The target was OZSIB_0600, a UPF0102 family protein from the bacterial candidate phyla. The site examined comprised a helix near its N-terminus, neighboring strand residues and a proline-rich loop near its C-terminus.

Target sequence: MTKTRQSLGRRGEELAAALLEGKGMVILGRNVRTRYGELDLVARDGDTVVFVEVRSRTQTAHGDPLETVSRAKQGRVTRMARWYLAAHHLPADTYCRFDVVGVVFAPGCPPQVTHVVNAFWA

The binder was a helical miniprotein of 89 residues, which began as: NNREILRKFYVELLPLLNKFMEIYKKPASEETIKEYRELLKELEELKQKVKKFSGKKSFKKLADMIDYFIESAKEALEKTEEEVEKKKQ

The predicted pose of the binder on its target:
């Protein structure tokens, strides 16, 4: 059971990374630790640095992988993005965006993968 | 190199997952049974290609992911076969 949950999370992140690469994005980092938390994936889409949250679950789990990002979460992601740019010597005015990739696994079903571009920072 | 080979296998996997999705949307029929069997053959063939590199952790993880989808498609096939058999009764 514990091993299955960890494997599910890794499967979701690997599938999300493959999806983004298939769209022409370049993966810059995986599971990037910052002072403010961990970024699941960091990618480049042209000149834009894209911070990606991967949400994986089974259909038996509660919650919608596409639920809106809370204000507290948005604040943490914003701080992590600023840290990332500074730590990697990128200009402070580098274009950034936040995407969500939801992956739902269920036995007897194909995986349901959804990519929400620019999930906040309106 | 190994990173490029791994990426190529993921590119091969994505169309098969799309095919699984397309079959899943269809009502149970003799045609969907046939399509699932073809899908399973393709997934198994891809798994065998990936297993040639299974000494590497990343390729083992991919092979495990393909196994997950093989088992999921087998369950979908069994359910489809049961539904088709019930319609004959």
């Amino acid at each position: 059971m514990t091993k299955t949950r960890q494997s599910l999370g890794r499967r979701g992140e690997e599938l999300a990374a493959a999806l983004l690469e298939g769209k022409g994005m370049v993966i810059l980092g995986r599971n990037v630790r910052t002072r403010y938390g961990e970024l699941d994936l960091v990618a480049r889409d042209g000149d834009t640095v894209v911070f990606v949250e991967v949400r994986s679950r089974t259909q038996t789990a509660h919650g919608d992988p596409l639920e809106t990002v809370s204000r507290a979460k948005q604040g943490r992601v914003t701080r992590m993005a600023r840290w990332y740019l500074a730590a990697h010597h990128l200009p402070a005015d580098t274009y950034c965006r936040f995407d969500v990739v939801g992956v739902v696994f269920a036995p007897g079903c194909p995986p349901q993968v959804t990519h929400v571009v620019n999930a906040f920072w309106a | 190199n190994n990173r490029e080979i791994l990426r190529k296998f993921y590119v091969e996997l994505l169309p098969l997952l799309n095919k699984f999705m397309e079959i899943y949307k269809k009502p149970a029929s003799e045609e969907t049974i046939k399509e699932y069997r073809e899908l399973l053959k393709e997934l198994e063939e891809l798994k065998q290609k990936v297993k040639k590199f299974s000494g590497k952790k990343s390729f083992k993880k991919l092979a495990d992911m393909i196994d997950y989808f093989i088992e999921s498609a087998k369950e979908a096939l069994e359910k489809t076969e049961e539904e088709v058999e019930k319609k004959k009764q």

All structures and binding outcomes described here were predicted from models of the interface, and none was measured. Each round was compared with the parent sequence, the best design up to that point.

## Round 1: position 65

Mutating M to L at position 65, in binder helix 3, left predicted affinity about the same. Both side chains are hydrophobic and similar in size. Neither the starting design nor the variant could be placed reliably on the target, so no contacts could be compared, and M65 was kept.

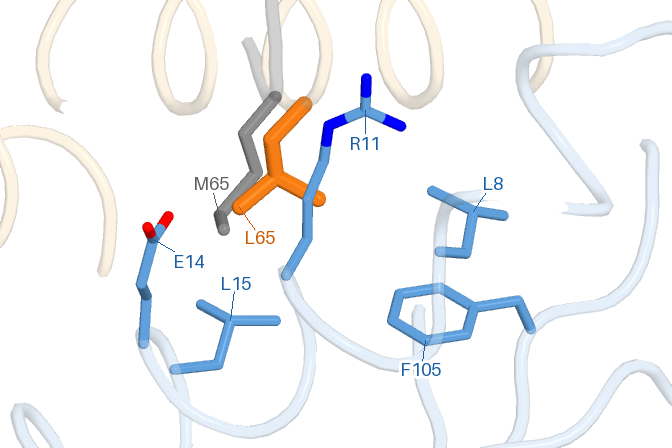
M to L at position 65 near target R11, E14 and L15, with the old side chain gray, the new one orange and target residues blue. Only one of the repeated predictions is pictured each time, with dashes for its possible hydrogen bonds; the discussion ignores those that don't recur across predictions.

## Round 2: position 11

The mutation V to I at position 11, in helix 1, was expected to make little difference. Isoleucine added only a methylene group, and the binder's placement remained uncertain. The parent sequence was unchanged.

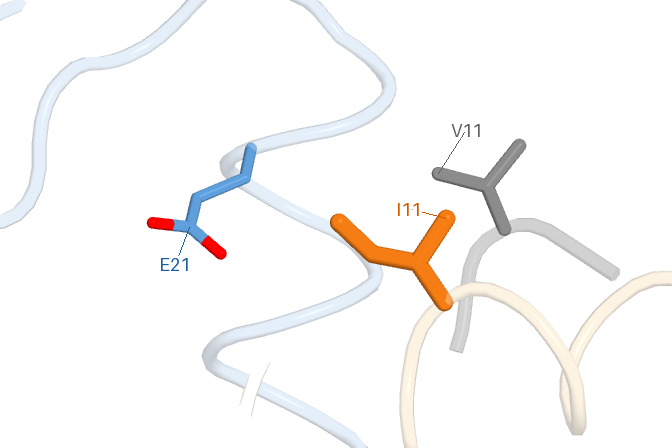
V to I at position 11, with target E21.

## Round 3: positions 20, 21 and 75

F to M at position 20 and M to D at position 21, in helix 1, were combined with E to T at position 75, in helix 3. Predicted affinity decreased. Helix 1 lost an aromatic ring and gained a charge, but without a dependable complex the cause could not be traced. The set was discarded.

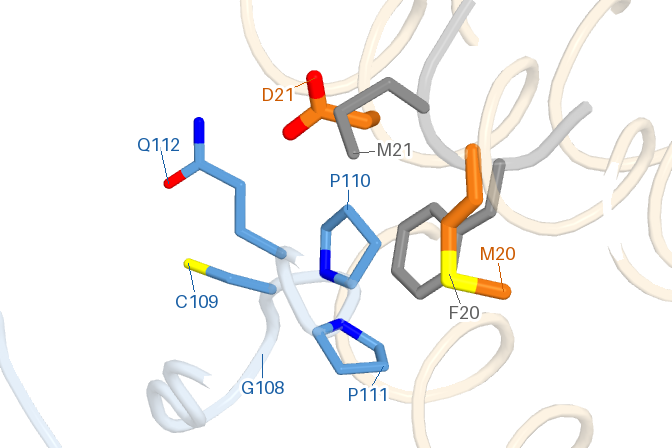
F to M at position 20 and M to D at position 21, beside target G108 through Q112.

## Round 4: position 65

With M to D at position 65, the design was less likely to bind, by the model, and was dropped. Contacts again could not be assigned. Since leucine had been tolerated, a short, charged side chain appeared to suit this position less well than an aliphatic one.

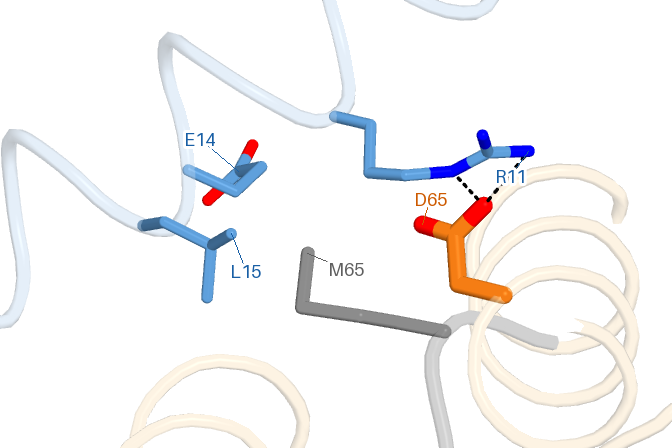
M to D at position 65, with target R11, E14 and L15.

## Round 5: positions 10, 24 and 34

Y to R at position 10 and Y to F at position 24, in helix 1, accompanied K to E at position 34, in helix 2. Predicted affinity increased greatly, and the binder took a well-defined position on the target for the first time.

Binder R10 formed salt bridges with target E14 and E21 and lay against A18, although it also came near the positively charged target R30. Binder F24 rested on target loop residues C109 and P110, while E34 made no persistent contact. A long cation between glutamates and a nonpolar ring against proline were both plausible sources of the gain, but neither was tested alone. All three mutations entered the parent sequence.

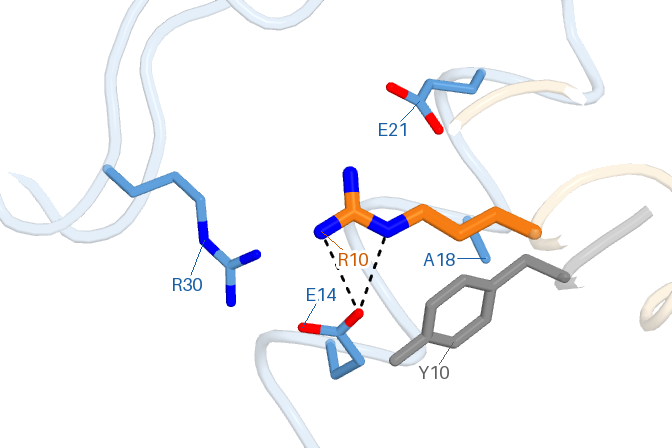
Y to R at position 10, among target E14, A18, E21 and R30.

## Round 6: positions 7, 65 and 76

Together, R to I at position 7, M to P at position 65 and A to Q at position 76 were expected to hurt severely. In the parent sequence, R7 in helix 1 touched target E21, while in helix 3, M65 met target E14 and L15, and A76 met target G108. The variant lost its defined placement and was rejected. Proline may have distorted helix 3, though its effect was not isolated.

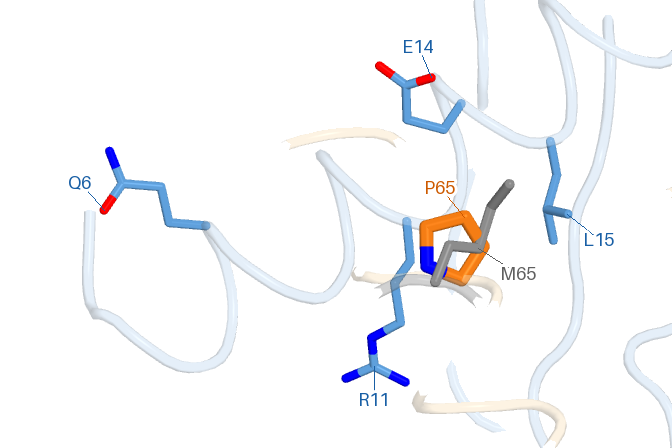
M to P at position 65, with target Q6, R11, E14 and L15.

## Round 7: positions 20 and 71

The predicted effect of F to Q at position 20 with E to R at position 71 was strongly negative. Binder F20 had lain against target C109 and P110, whereas E71, in helix 3, had no lasting partner on the target. The variant could not be positioned reliably and was set aside. Replacing a contacting ring with a polar amide seemed the likelier cause, but R71 could have contributed.

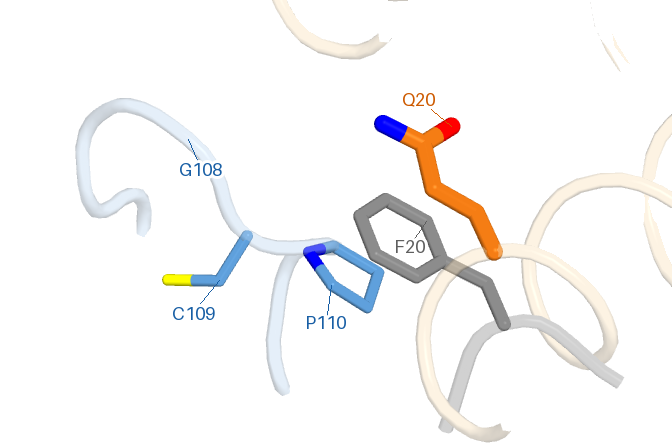
F to Q at position 20, beside target G108, C109 and P110.

## Round 8: position 17

L to G at position 17, in helix 1, was expected to give a much weaker binder. L17 had only grazed target L15 and P111, and glycine maintained neither contact. Binder Y68 gained contact with target P111, and binder F69 shifted from target F105 to L15. These modest changes did not readily explain so large a loss; glycine may have destabilized the helix or left a cavity. L17 was retained.

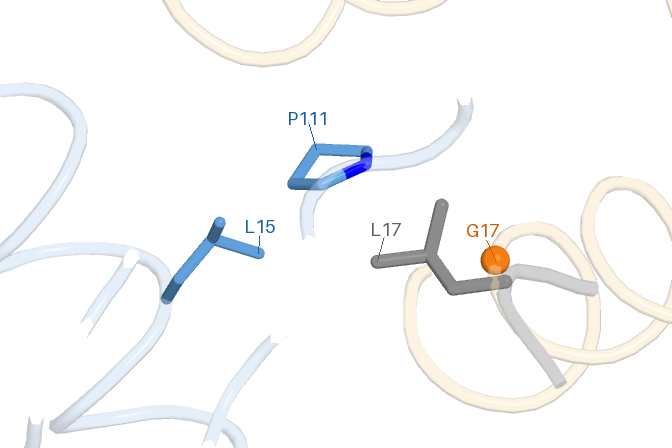
L to G at position 17, with target L15 and P111.

## Round 9: positions 11, 65 and 75

After V to Y at position 11, M to R at position 65 and E to R at position 75, predicted affinity decreased sharply. Binder V11 had contacted target E21, M65 had covered target E14 and L15, and E75 had hydrogen-bonded to the backbone of target G108. No trustworthy complex emerged for the variant, which was discarded. Added bulk and added positive charge were both possible causes.

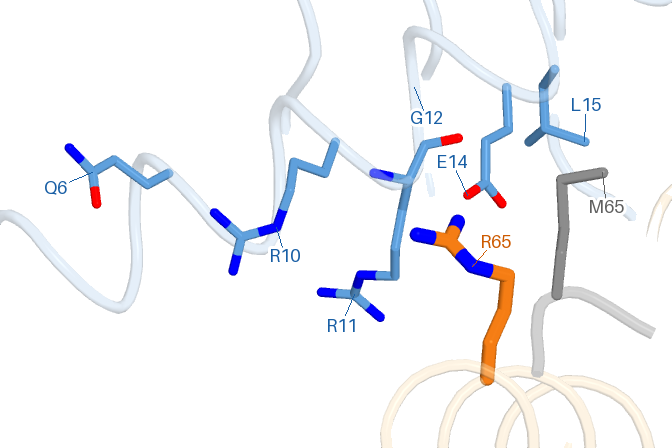
M to R at position 65, near target R10, R11, E14 and L15.

## Round 10: position 20

F to W at position 20 was expected to help. Tryptophan preserved the contacts with target C109 and P110 and extended to P111, suggesting that its larger ring covered the proline-rich loop more fully. Elsewhere, binder L17 settled against target P111, L62 against target E14 and M65 against target R11, while binder S72 lost a hydrogen bond to the backbone of target C109. W20 was carried forward.

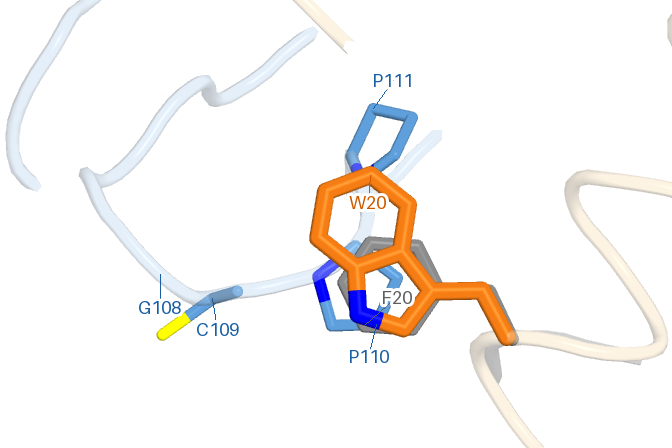
F to W at position 20, beside target G108, C109, P110 and P111.

## Round 11: positions 11, 20 and 61

A variant carrying V to W at position 11, W to I at position 20 and K to D at position 61 was far less likely to bind, by the model. Previously, V11 had met target E21, W20 had spanned target C109 through P111, and K61, in helix 3, had brushed target E14 and R30. The placement became uncertain, and the variant was dropped. Loss of the ring at position 20 was a plausible but unseparated cause.

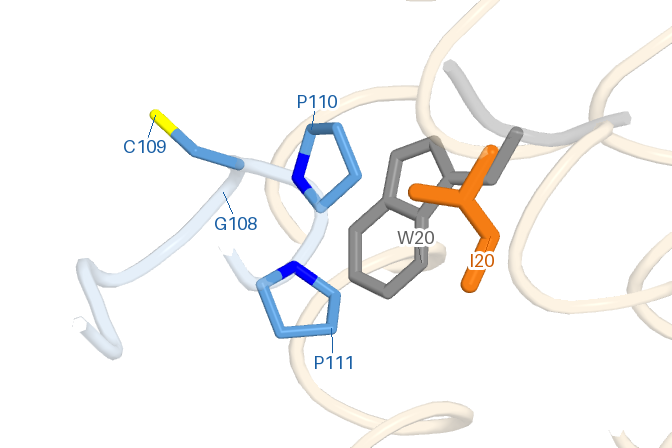
W to I at position 20, with the variant overlaid on the earlier design's pose beside target G108 through P111.

## Round 12: position 65

For M to F at position 65, the predicted effect was negative. Phenylalanine touched the same target residues as methionine, R11, E14 and L15, but binder F69 lost its contact with target F105. The rigid ring may have fitted less easily than a flexible chain and disturbed nearby packing. Methionine stayed.

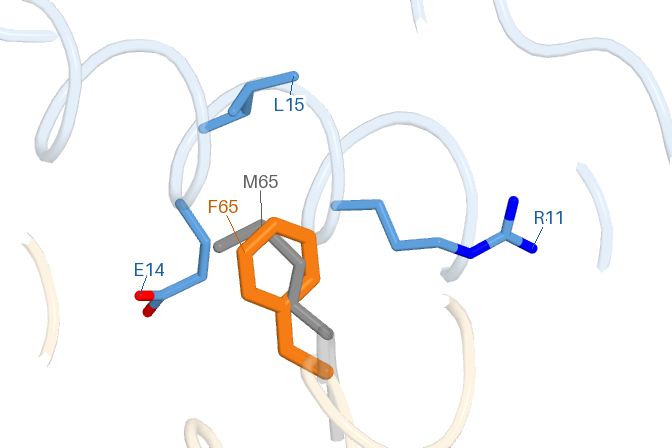
M to F at position 65, with target R11, E14 and L15.

## Round 13: positions 7 and 61

When R to M at position 7 was paired with K to D at position 61, predicted affinity increased. M7 still lay against target E21 but lacked arginine's hydrogen bond to that residue's backbone. Where K61 had made only glancing contacts, D61 formed salt bridges with target R10 and R30 and a backbone hydrogen bond with target Q6.

Pairing with these arginines probably outweighed repulsion from nearby target E14, although the two mutations were not tested separately. Both joined the parent sequence. D61 had also been present in round 11, showing that a rejected set can contain a usable mutation.

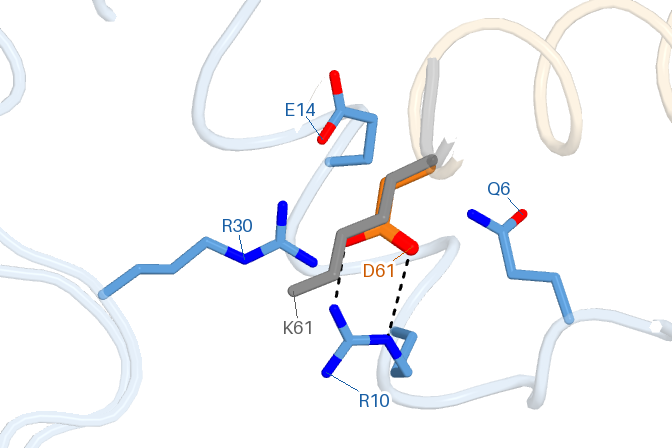
K to D at position 61, among target Q6, R10, E14 and R30.

## Round 14: position 76

A to S at position 76 had an essentially neutral predicted effect. Alanine's nonpolar contact with target G108 gave way to a hydrogen bond with its backbone. That bond may only have repaid the cost of removing water from the hydroxyl. The parent sequence kept A76.

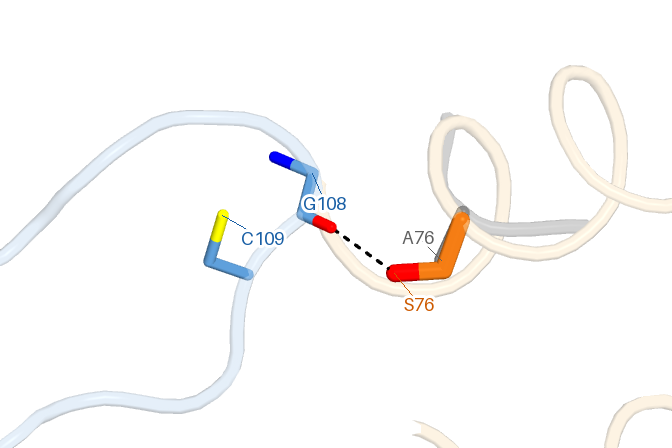
A to S at position 76, beside target G108 and C109.

## Round 15: positions 14 and 65

With L to I at position 14, in helix 1, and M to L at position 65, the design was about as likely to bind as before, by the model. I14 preserved contact with target A18 and L19. L65 still met target R11, E14 and L15 but lost a backbone hydrogen bond with Q6, and binder D61 gained contact with target E14. Similarly sized aliphatic residues apparently filled the same spaces, and neither mutation was adopted.

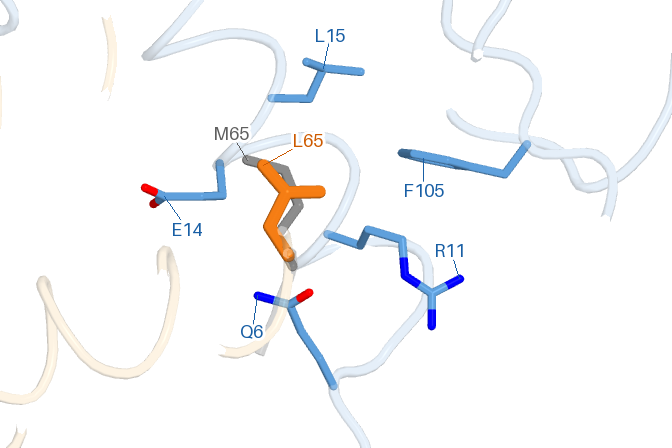
M to L at position 65, with target Q6, R11, E14, L15 and F105.

## Round 16: positions 14, 62 and 76

The combination of L to W at position 14, L to F at position 62 and A to V at position 76 was expected to hurt substantially. W14 kept target A18 and L19, reached L15 and hydrogen-bonded to the A18 backbone. In helix 3, F62 and V76 still touched target E14 and G108, respectively, and binder D61 was no longer close to the like charge of target E14. The contacts did not explain the loss, though three larger side chains may have crowded the interface. None was kept.

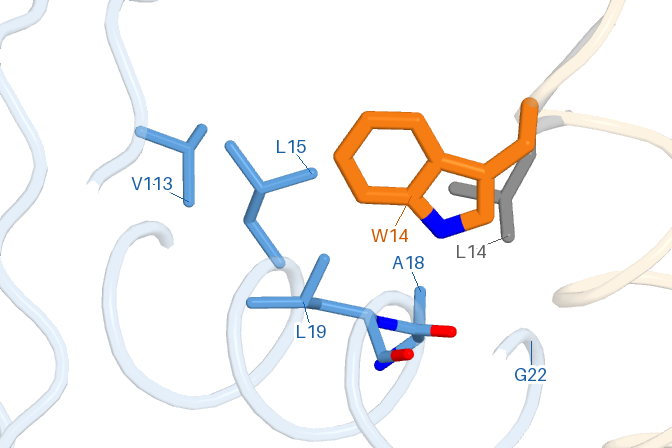
L to W at position 14, near target L15, A18, L19 and G22.

## Round 17: position 20

W to M at position 20 was expected to produce a far weaker binder. Without the ring that had covered target C109, P110 and P111, the binder had no well-defined placement. This single mutation suggested that hydrophobicity alone was insufficient and that the loop favored a broad aromatic face, consistent with rounds 3, 7, 10 and 11. W20 remained.

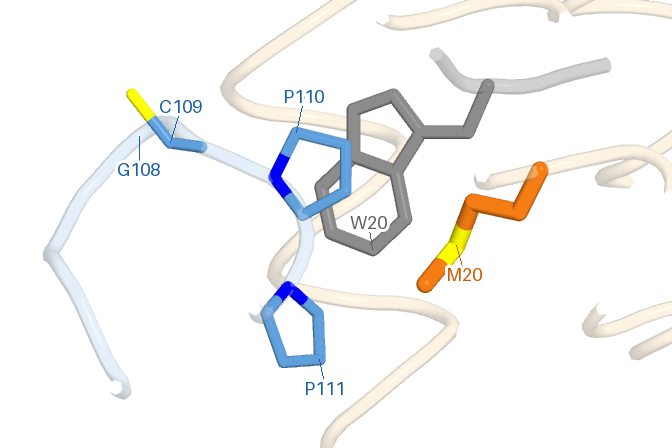
W to M at position 20, beside target G108 through P111.

## Round 18: positions 10, 14 and 57

R to Q at position 10, L to M at position 14 and K to R at position 57 together decreased predicted affinity. Binder Q10 hydrogen-bonded to target E14 and still touched A18, but the salt bridges to E14 and E21 and the contact with A17 were gone. M14 kept target A18 and L19, and R57, in helix 3, remained near the like-charged target R10. Binder V11 also lost target E21, and D61 lost its salt bridge to target R30. Reduced charge pairing was the most plausible explanation, although it was not isolated, and the set was rejected.

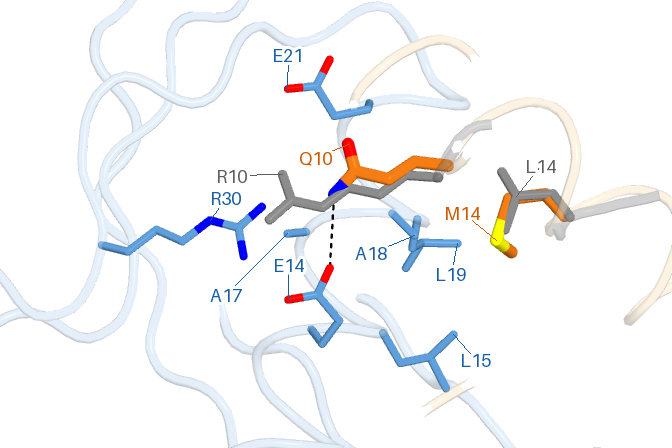
R to Q at position 10 and L to M at position 14, with target E14, A18, L19, E21 and R30.

## Final design and target preferences

The best design was the parent sequence established in round 13, which was expected to be a much stronger binder than the starting design. It carried the new residues M7, R10, W20, F24, E34 and D61, and its interface was predicted with confidence.

Final sequence: NNREILMKFRVELLPLLNKWMEIFKKPASEETIEEYRELLKELEELKQKVKKFSGKKSFKDLADMIDYFIESAKEALEKTEEEVEKKKQ

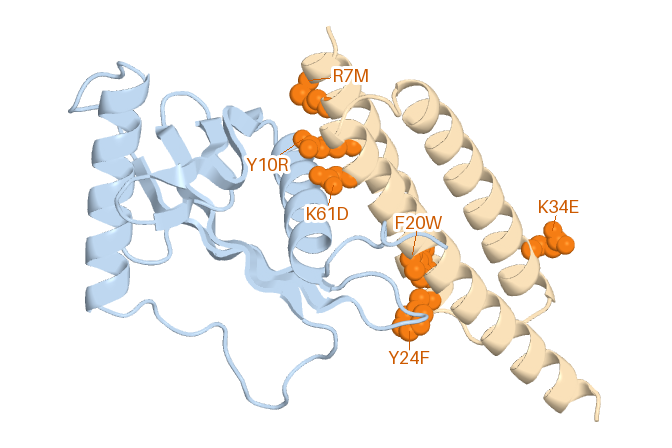
The whole final complex, with the target pale blue, the binder pale orange and side chains that differ from the start as orange spheres.

The predictions favored a large aromatic residue at binder position 20, with tryptophan the best of those tried, lying across target C109 through P111. Binder L17, M21, F24 and F69 completed the nonpolar surface against this loop. The favored designs also matched the target's charges, with arginine at position 10 facing target E14 and E21, and aspartate at position 61 facing target R10 and R30, although each arrived alongside other mutations.

Along the target helix, medium-sized aliphatic side chains were preferred: leucine or isoleucine at position 14, and methionine or leucine at position 65. Small residues, alanine or serine, suited position 76 beside target G108.

The predictions argued directly against glycine at position 17, methionine at position 20, and aspartate or phenylalanine at position 65. Combined mutations argued less certainly against other nonaromatic residues at position 20, proline or arginine at position 65, loss of the charge at position 10, and added bulk at positions 11, 14, 62 and 76.